Substitutions in a minibinder against a PadR family regulator

The target is a PadR family transcriptional regulator from Planctomycetota: MRLNKKTLDGNIETLLLAVLSEGPSYGYQIVRELGERTGGVLKLGEGTVYPVLHRMQERGLIAARWSKGPSGRPRKYYRVTRRGGTALKQNAQQWAGLVEVMQSVLGDAAAG

The starting minibinder is: SHSLSREEYLEALLIEVIAYFIKIASLRRRLRRARRRRGARSSREERRLERLLRAAERRYERAIEALRELRRAA

Backbone model:
């Protein structure tokens, strides 16, 4: 299904941009936040999230800096760049449009 | 025709989850910004954003619960 694979790839990046748009965060905290916000429905563990963060950094969508974490030890904090913010805005508009289309189609099917 | 296939319903719920996840993040940022400002206009904007956030959260939670229900039906 077109939506399954493409949505999964775009979902992860967009979800990460959305989380980071609320403030800088580090990998473990990001994984935990995704789990909490989705109630475990989206199983996005470290093995899935860290490779995506790496690719997003390579593309300039996020930037990393080392800073002291809660324990006082250095942690790699990510933040959304200007380019990442633009990508998030564009992705958000696309998802809003998809919701409109899917609700129209689902409304027709449900109304029948 | 009155019913959706399991796959179609799953797709619709995933679309809603993603869209509202993004919308909630945006509303939370805007609300945080509004709360740092002062004045009557800021208070009105803050209350408006709070209402929008609650509505988005309700839609989001329904979509999440529906996804859980589908998984439990297995």

The binder's two helices meet a largely helical site, where hydrophobic target residues such as L15, W95 and L106 are bordered by charged E22 and R37, and a loop carries V41. All structures and binding outcomes here are predictions from a modeled interface, not measurements. Each round alters the parent sequence, the best design so far, and substitutions carry forward only where stated.

1. What follows from R to I at position 28, Y to F at 60 and R to Y at 71? Binder R28 salt-bridges target E22, while the other two hydrogen-bond to the target backbone. Predicted affinity decreases sharply, and no reliable pose emerges. Losing those polar links together may be responsible.

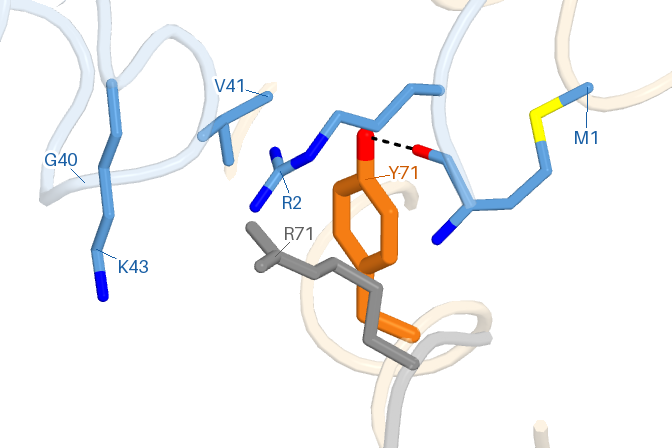
R to Y at position 71, old side chain gray and new orange, with target G40, V41 and K43 in blue. Each close-up shows one of several predicted models, with close polar atoms joined by dashes; the text goes by what most predictions agree on, which may be fewer bonds.

2. How do H to Q at position 2, I to W at 18 and R to Y at 28 fare? The originals touch target G112, N11 and W95, and E22, respectively. The set is computed to be very unfavorable, leaving the binder's placement uncertain. Tryptophan may crowd the interface, and tyrosine cannot keep the salt bridge.

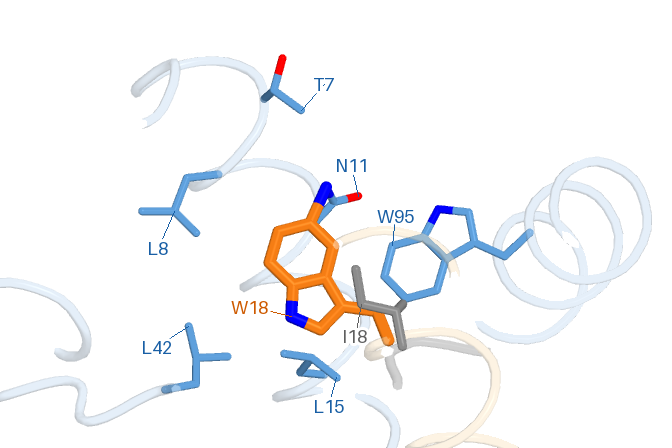
I to W at position 18, with target N11, L15 and W95.

3. What about I to L at position 18 and R to K at 28, again opposite target N11, W95 and E22? Predicted affinity decreases greatly. There is no dependable pose to explain why, though shape may matter even when charge and hydrophobicity are preserved.

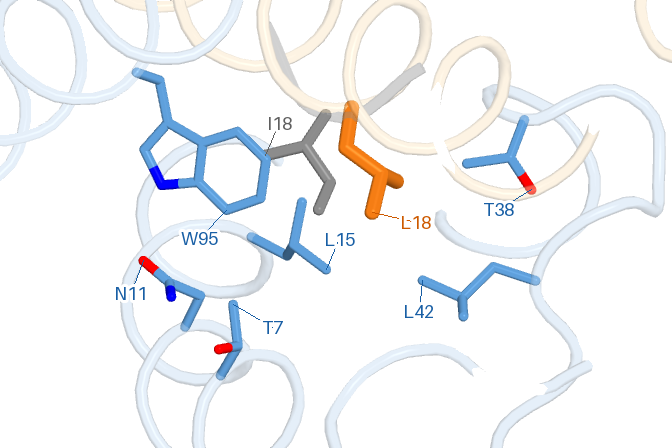
I to L at position 18, with target N11, L42 and W95.

4. What do E to R at position 11 and A to R at 12 do? Binder E11 has no steady partner, and A12 rests on target L106. The pair is computed to be strongly unfavorable, with no trustworthy pose. Arginine plausibly suits that hydrophobic patch poorly.

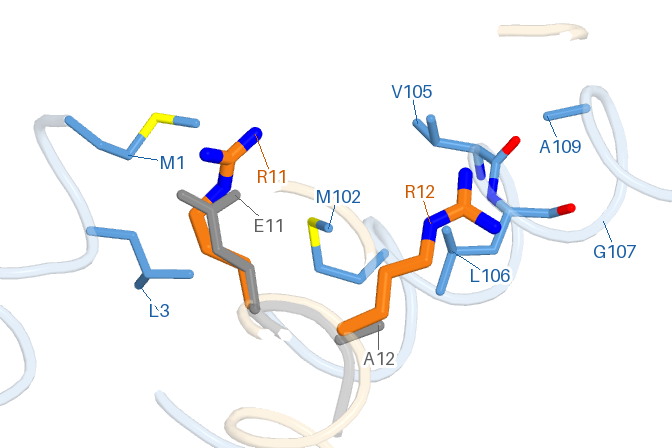
E to R at position 11 and A to R at 12, overlaid on the parent's pose, with target L3 and L106.

5. What comes of S to I at position 1, A to L at 25 and Y to E at 60? Binder S1 grazes target A109, A25 meets target A18 and E22, and Y60 hydrogen-bonds to target R37's backbone. A large decrease in predicted affinity follows, and the pose is unresolved. Leucine may need more room than alanine leaves.

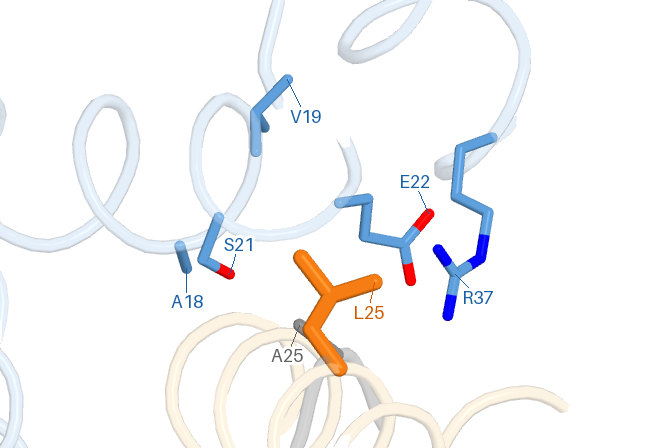
A to L at position 25, with target A18, E22 and R37.

6. How about A to K at position 25 and R to Q at 29? The alanine sits against target A18 and E22, and the arginine hydrogen-bonds to target S21. Predicted affinity decreases steeply, with no convincing placement. Crowding at position 25 is again possible, although it is not isolated.

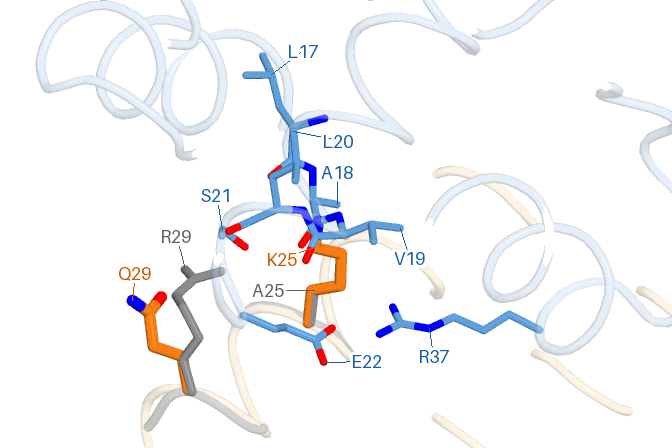
A to K at position 25 and R to Q at 29, overlaid on the parent's pose, with target A18, S21 and E22.

7. What happens with A to D at position 25, facing target A18 and E22, and Y to H at 60, facing target R37? This round is computed to be unfavorable. The aspartate hydrogen-bonds to target S21 and salt-bridges R37, but lies near the like-charged E22, which loses its bonds to binder R28 and R32. The histidine only grazes the target. These losses probably outweigh the gains.

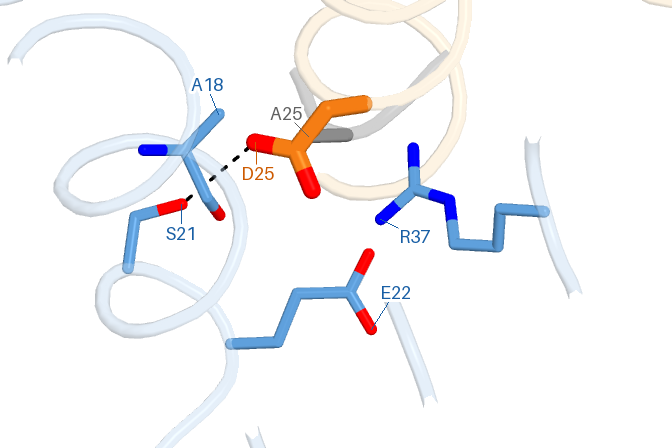
A to D at position 25, with target A18, S21, E22 and R37.

8. Do S to I at position 1 and R to Q at 59 matter? The originals brush target A109 and Q103, respectively. Predicted affinity decreases. Both replacements also make only glancing contacts, which do not explain the result.

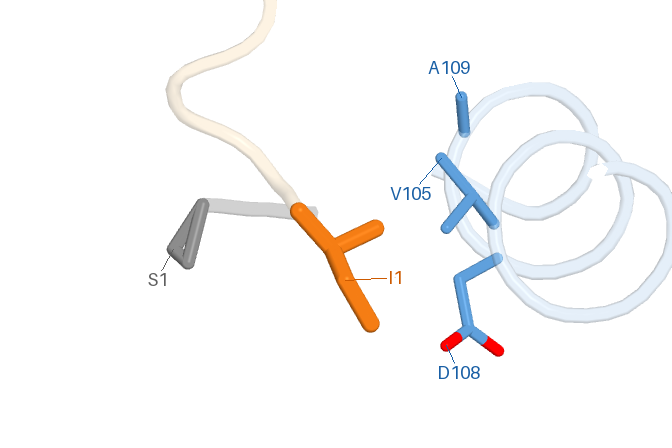
S to I at position 1, the old binder overlaid on the new pose, with target V105, D108 and A109.

9. What follows from E to L at position 16, A to V at 55 and R to H at 68? The glutamate skims target V99 and Q103, the alanine has no steady partner, and the arginine hydrogen-bonds to target G39's backbone. Predicted affinity increases, and all three enter the parent sequence. Binder L16 nestles against target V99, M102, Q103 and L106, while V55 remains unengaged and H68 loses the hydrogen bond. Replacing a charge with leucine on this mostly nonpolar patch is the likeliest, though unisolated, cause.

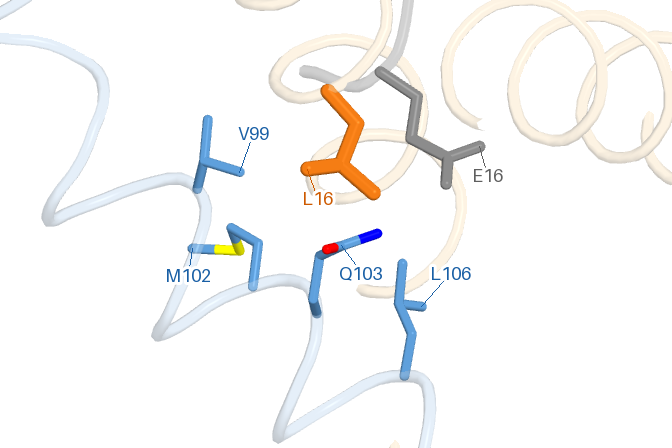
E to L at position 16, with target V99, M102, Q103 and L106.

10. How do E to D at position 7, E to M at 11 and S to A at 26 fare? The first has no steady contact, the second grazes target L3, and the third leans on target L88. Together they are computed to be unfavorable. Methionine engages target L3, but alanine hardly reaches L88, and contacts with target G85 and K89 disappear. Loosening along that helix may be the cost.

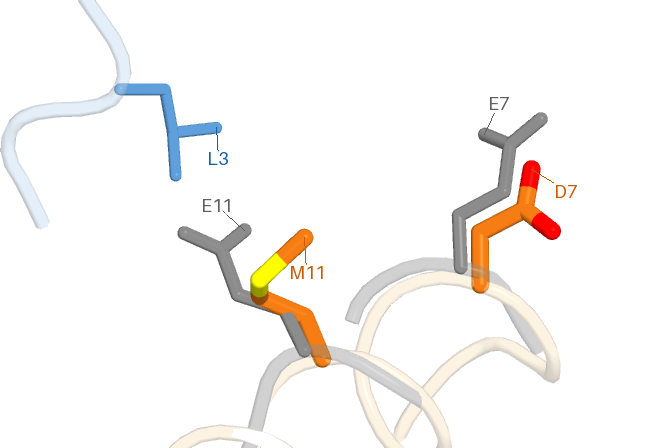
E to M at position 11 and E to D at 7, with target L3.

11. What do R to M at position 29 and Y to F at 60 do? The arginine touches target G85, and the tyrosine hydrogen-bonds to target R37's backbone. The pair is computed to be favorable and is kept. Methionine retains the G85 contact, phenylalanine lies against target R37 and T38, binder V17 reaches target V41, and binder H68 bonds to target G39's backbone. Better packing may compensate for the missing hydroxyl, suggesting that F60 alone does not explain round 1.

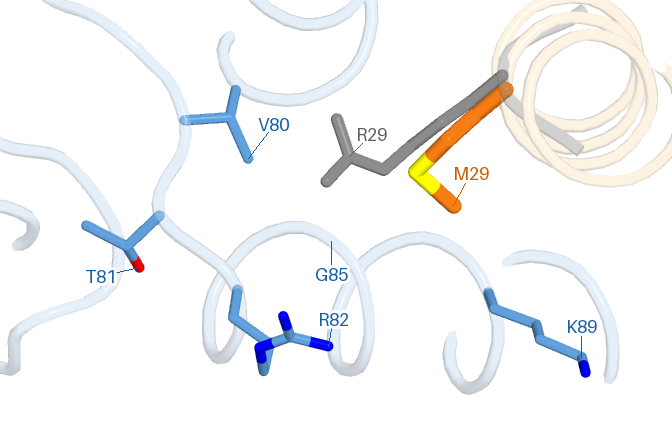
R to M at position 29, with target G85 and K89.

12. What about L to E at position 10 and A to E at 66, neither in steady contact with the target? Predicted affinity is essentially unchanged, so the parent sequence stays. The glutamates find no partners either, which may explain the tolerance, although binder I15 loses contact with target W95.

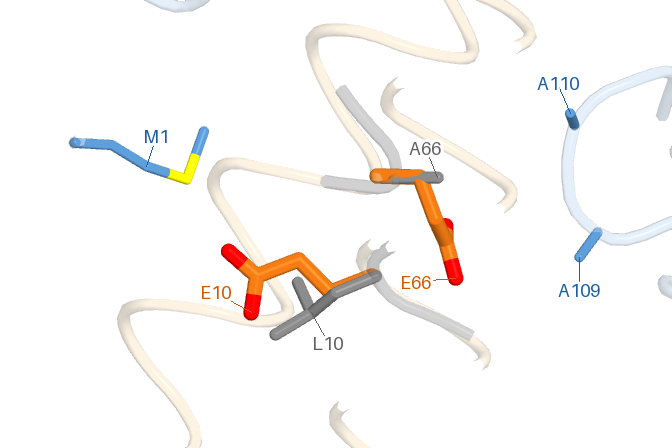
A to E at position 66 and L to E at 10, with target M1, A109 and A110.

13. What comes of L to M at position 13, L to W at 14 and R to Y at 32? Binder L13 touches target L106, L14 touches target M1 and L3, and R32 bonds to target S21's backbone and salt-bridges E22. Predicted affinity decreases markedly. Methionine keeps its partner, tryptophan shifts to target V41, and tyrosine makes no steady contact. Binder L16 and Y20 also lose links to target Q103. Lost polar bonds and added bulk may both contribute.

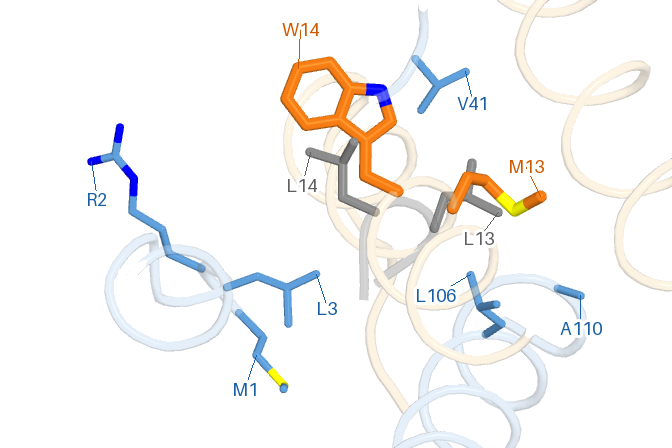
L to W at position 14 and L to M at 13, with target L3, V41 and L106.

14. What happens with A to G at position 19 and L to T at 67, which rest on target W95 and V41, respectively? Predicted affinity increases, and both carry forward. Glycine just brushes target W95 and V99, while threonine stays on V41. The contacts leave this gain unexplained.

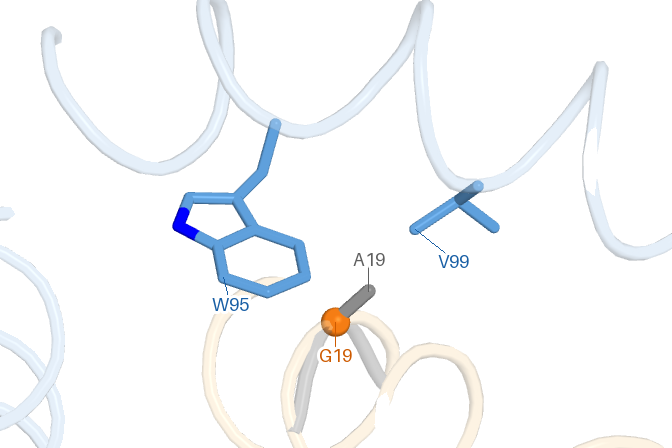
A to G at position 19, with target W95 and V99.

15. How about I to T at position 18 and K to I at 23? Binder I18 contacts target L15, L42 and W95, whereas the lysine has no steady partner. The result is computed to be favorable and becomes the parent sequence. Threonine keeps target L15 and W95, and the new isoleucine covers target W95, A96 and V99. Binder R59 also gains a salt bridge to target E100. Added hydrophobic packing may help, but neither substitution is tested alone.

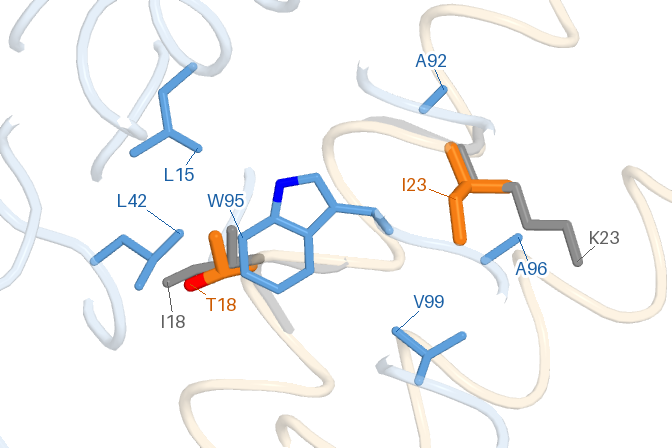
I to T at position 18 and K to I at 23, with target L15, W95, A96 and V99.

16. Do A to I at position 12, L to E at 52 and R to E at 62 matter? Only the alanine has a steady contact, with target L106. Predicted affinity holds about level, and the parent sequence stays. Isoleucine adds target M102 and V105, but binder L16 loses target L106 and binder R59 loses its salt bridge, so the effects may cancel.

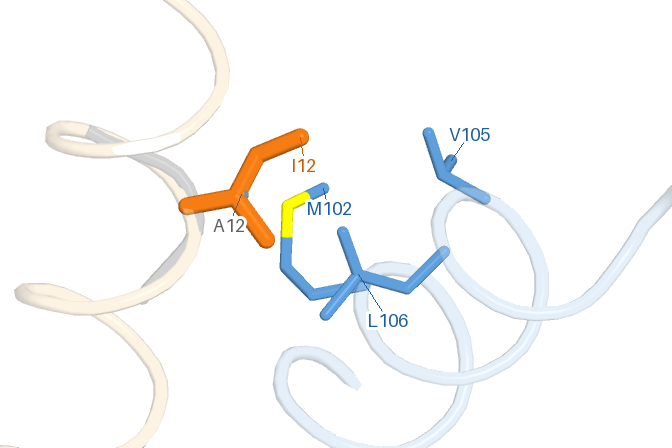
A to I at position 12, with target M102, V105 and L106.

The best design comes from round 15, with predicted affinity far above the start: SHSLSREEYLEALLILVTGYFIIIASLRMRLRRARRRRGARSSREERRLERLLRVAERRFERAIEATHELRRAA

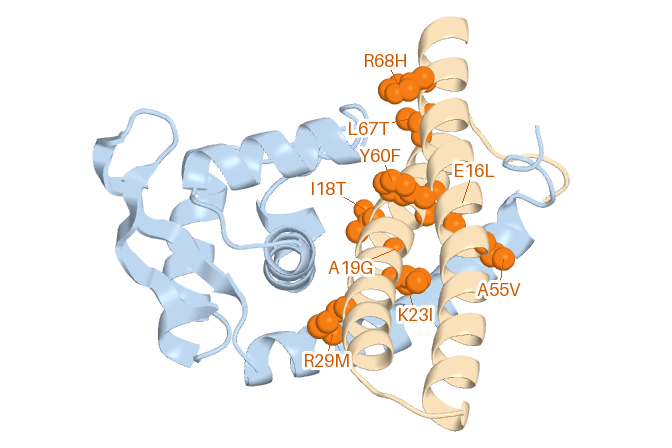
The final complex, target pale blue and binder pale orange, with side chains that differ from the start as orange spheres.

The predictions favor a broad hydrophobic face on the binder's first helix. Binder F21 and I22 span target L15, A18, L34 and W95, while binder I15, L16 and I23 cover the target helix from W95 to L106. Leucine at 16, isoleucine at 23 and methionine at 29 each replace a charged residue, though always alongside other substitutions. On the second helix, F60, I64 and T67 supply packing against target T38 and V41.

Around this core, the models favor polar links: binder R28 and R32 to target E22, Y20 to target Q103, R59 to target E100, and H68 to target G39's backbone. Compact residues suit positions 18, 19 and 25. The combinations computed to be unfavorable argue against enlarging or charging binder A25, replacing R28 or R32, placing arginines at 11 and 12, or putting tryptophan at 14 or 18.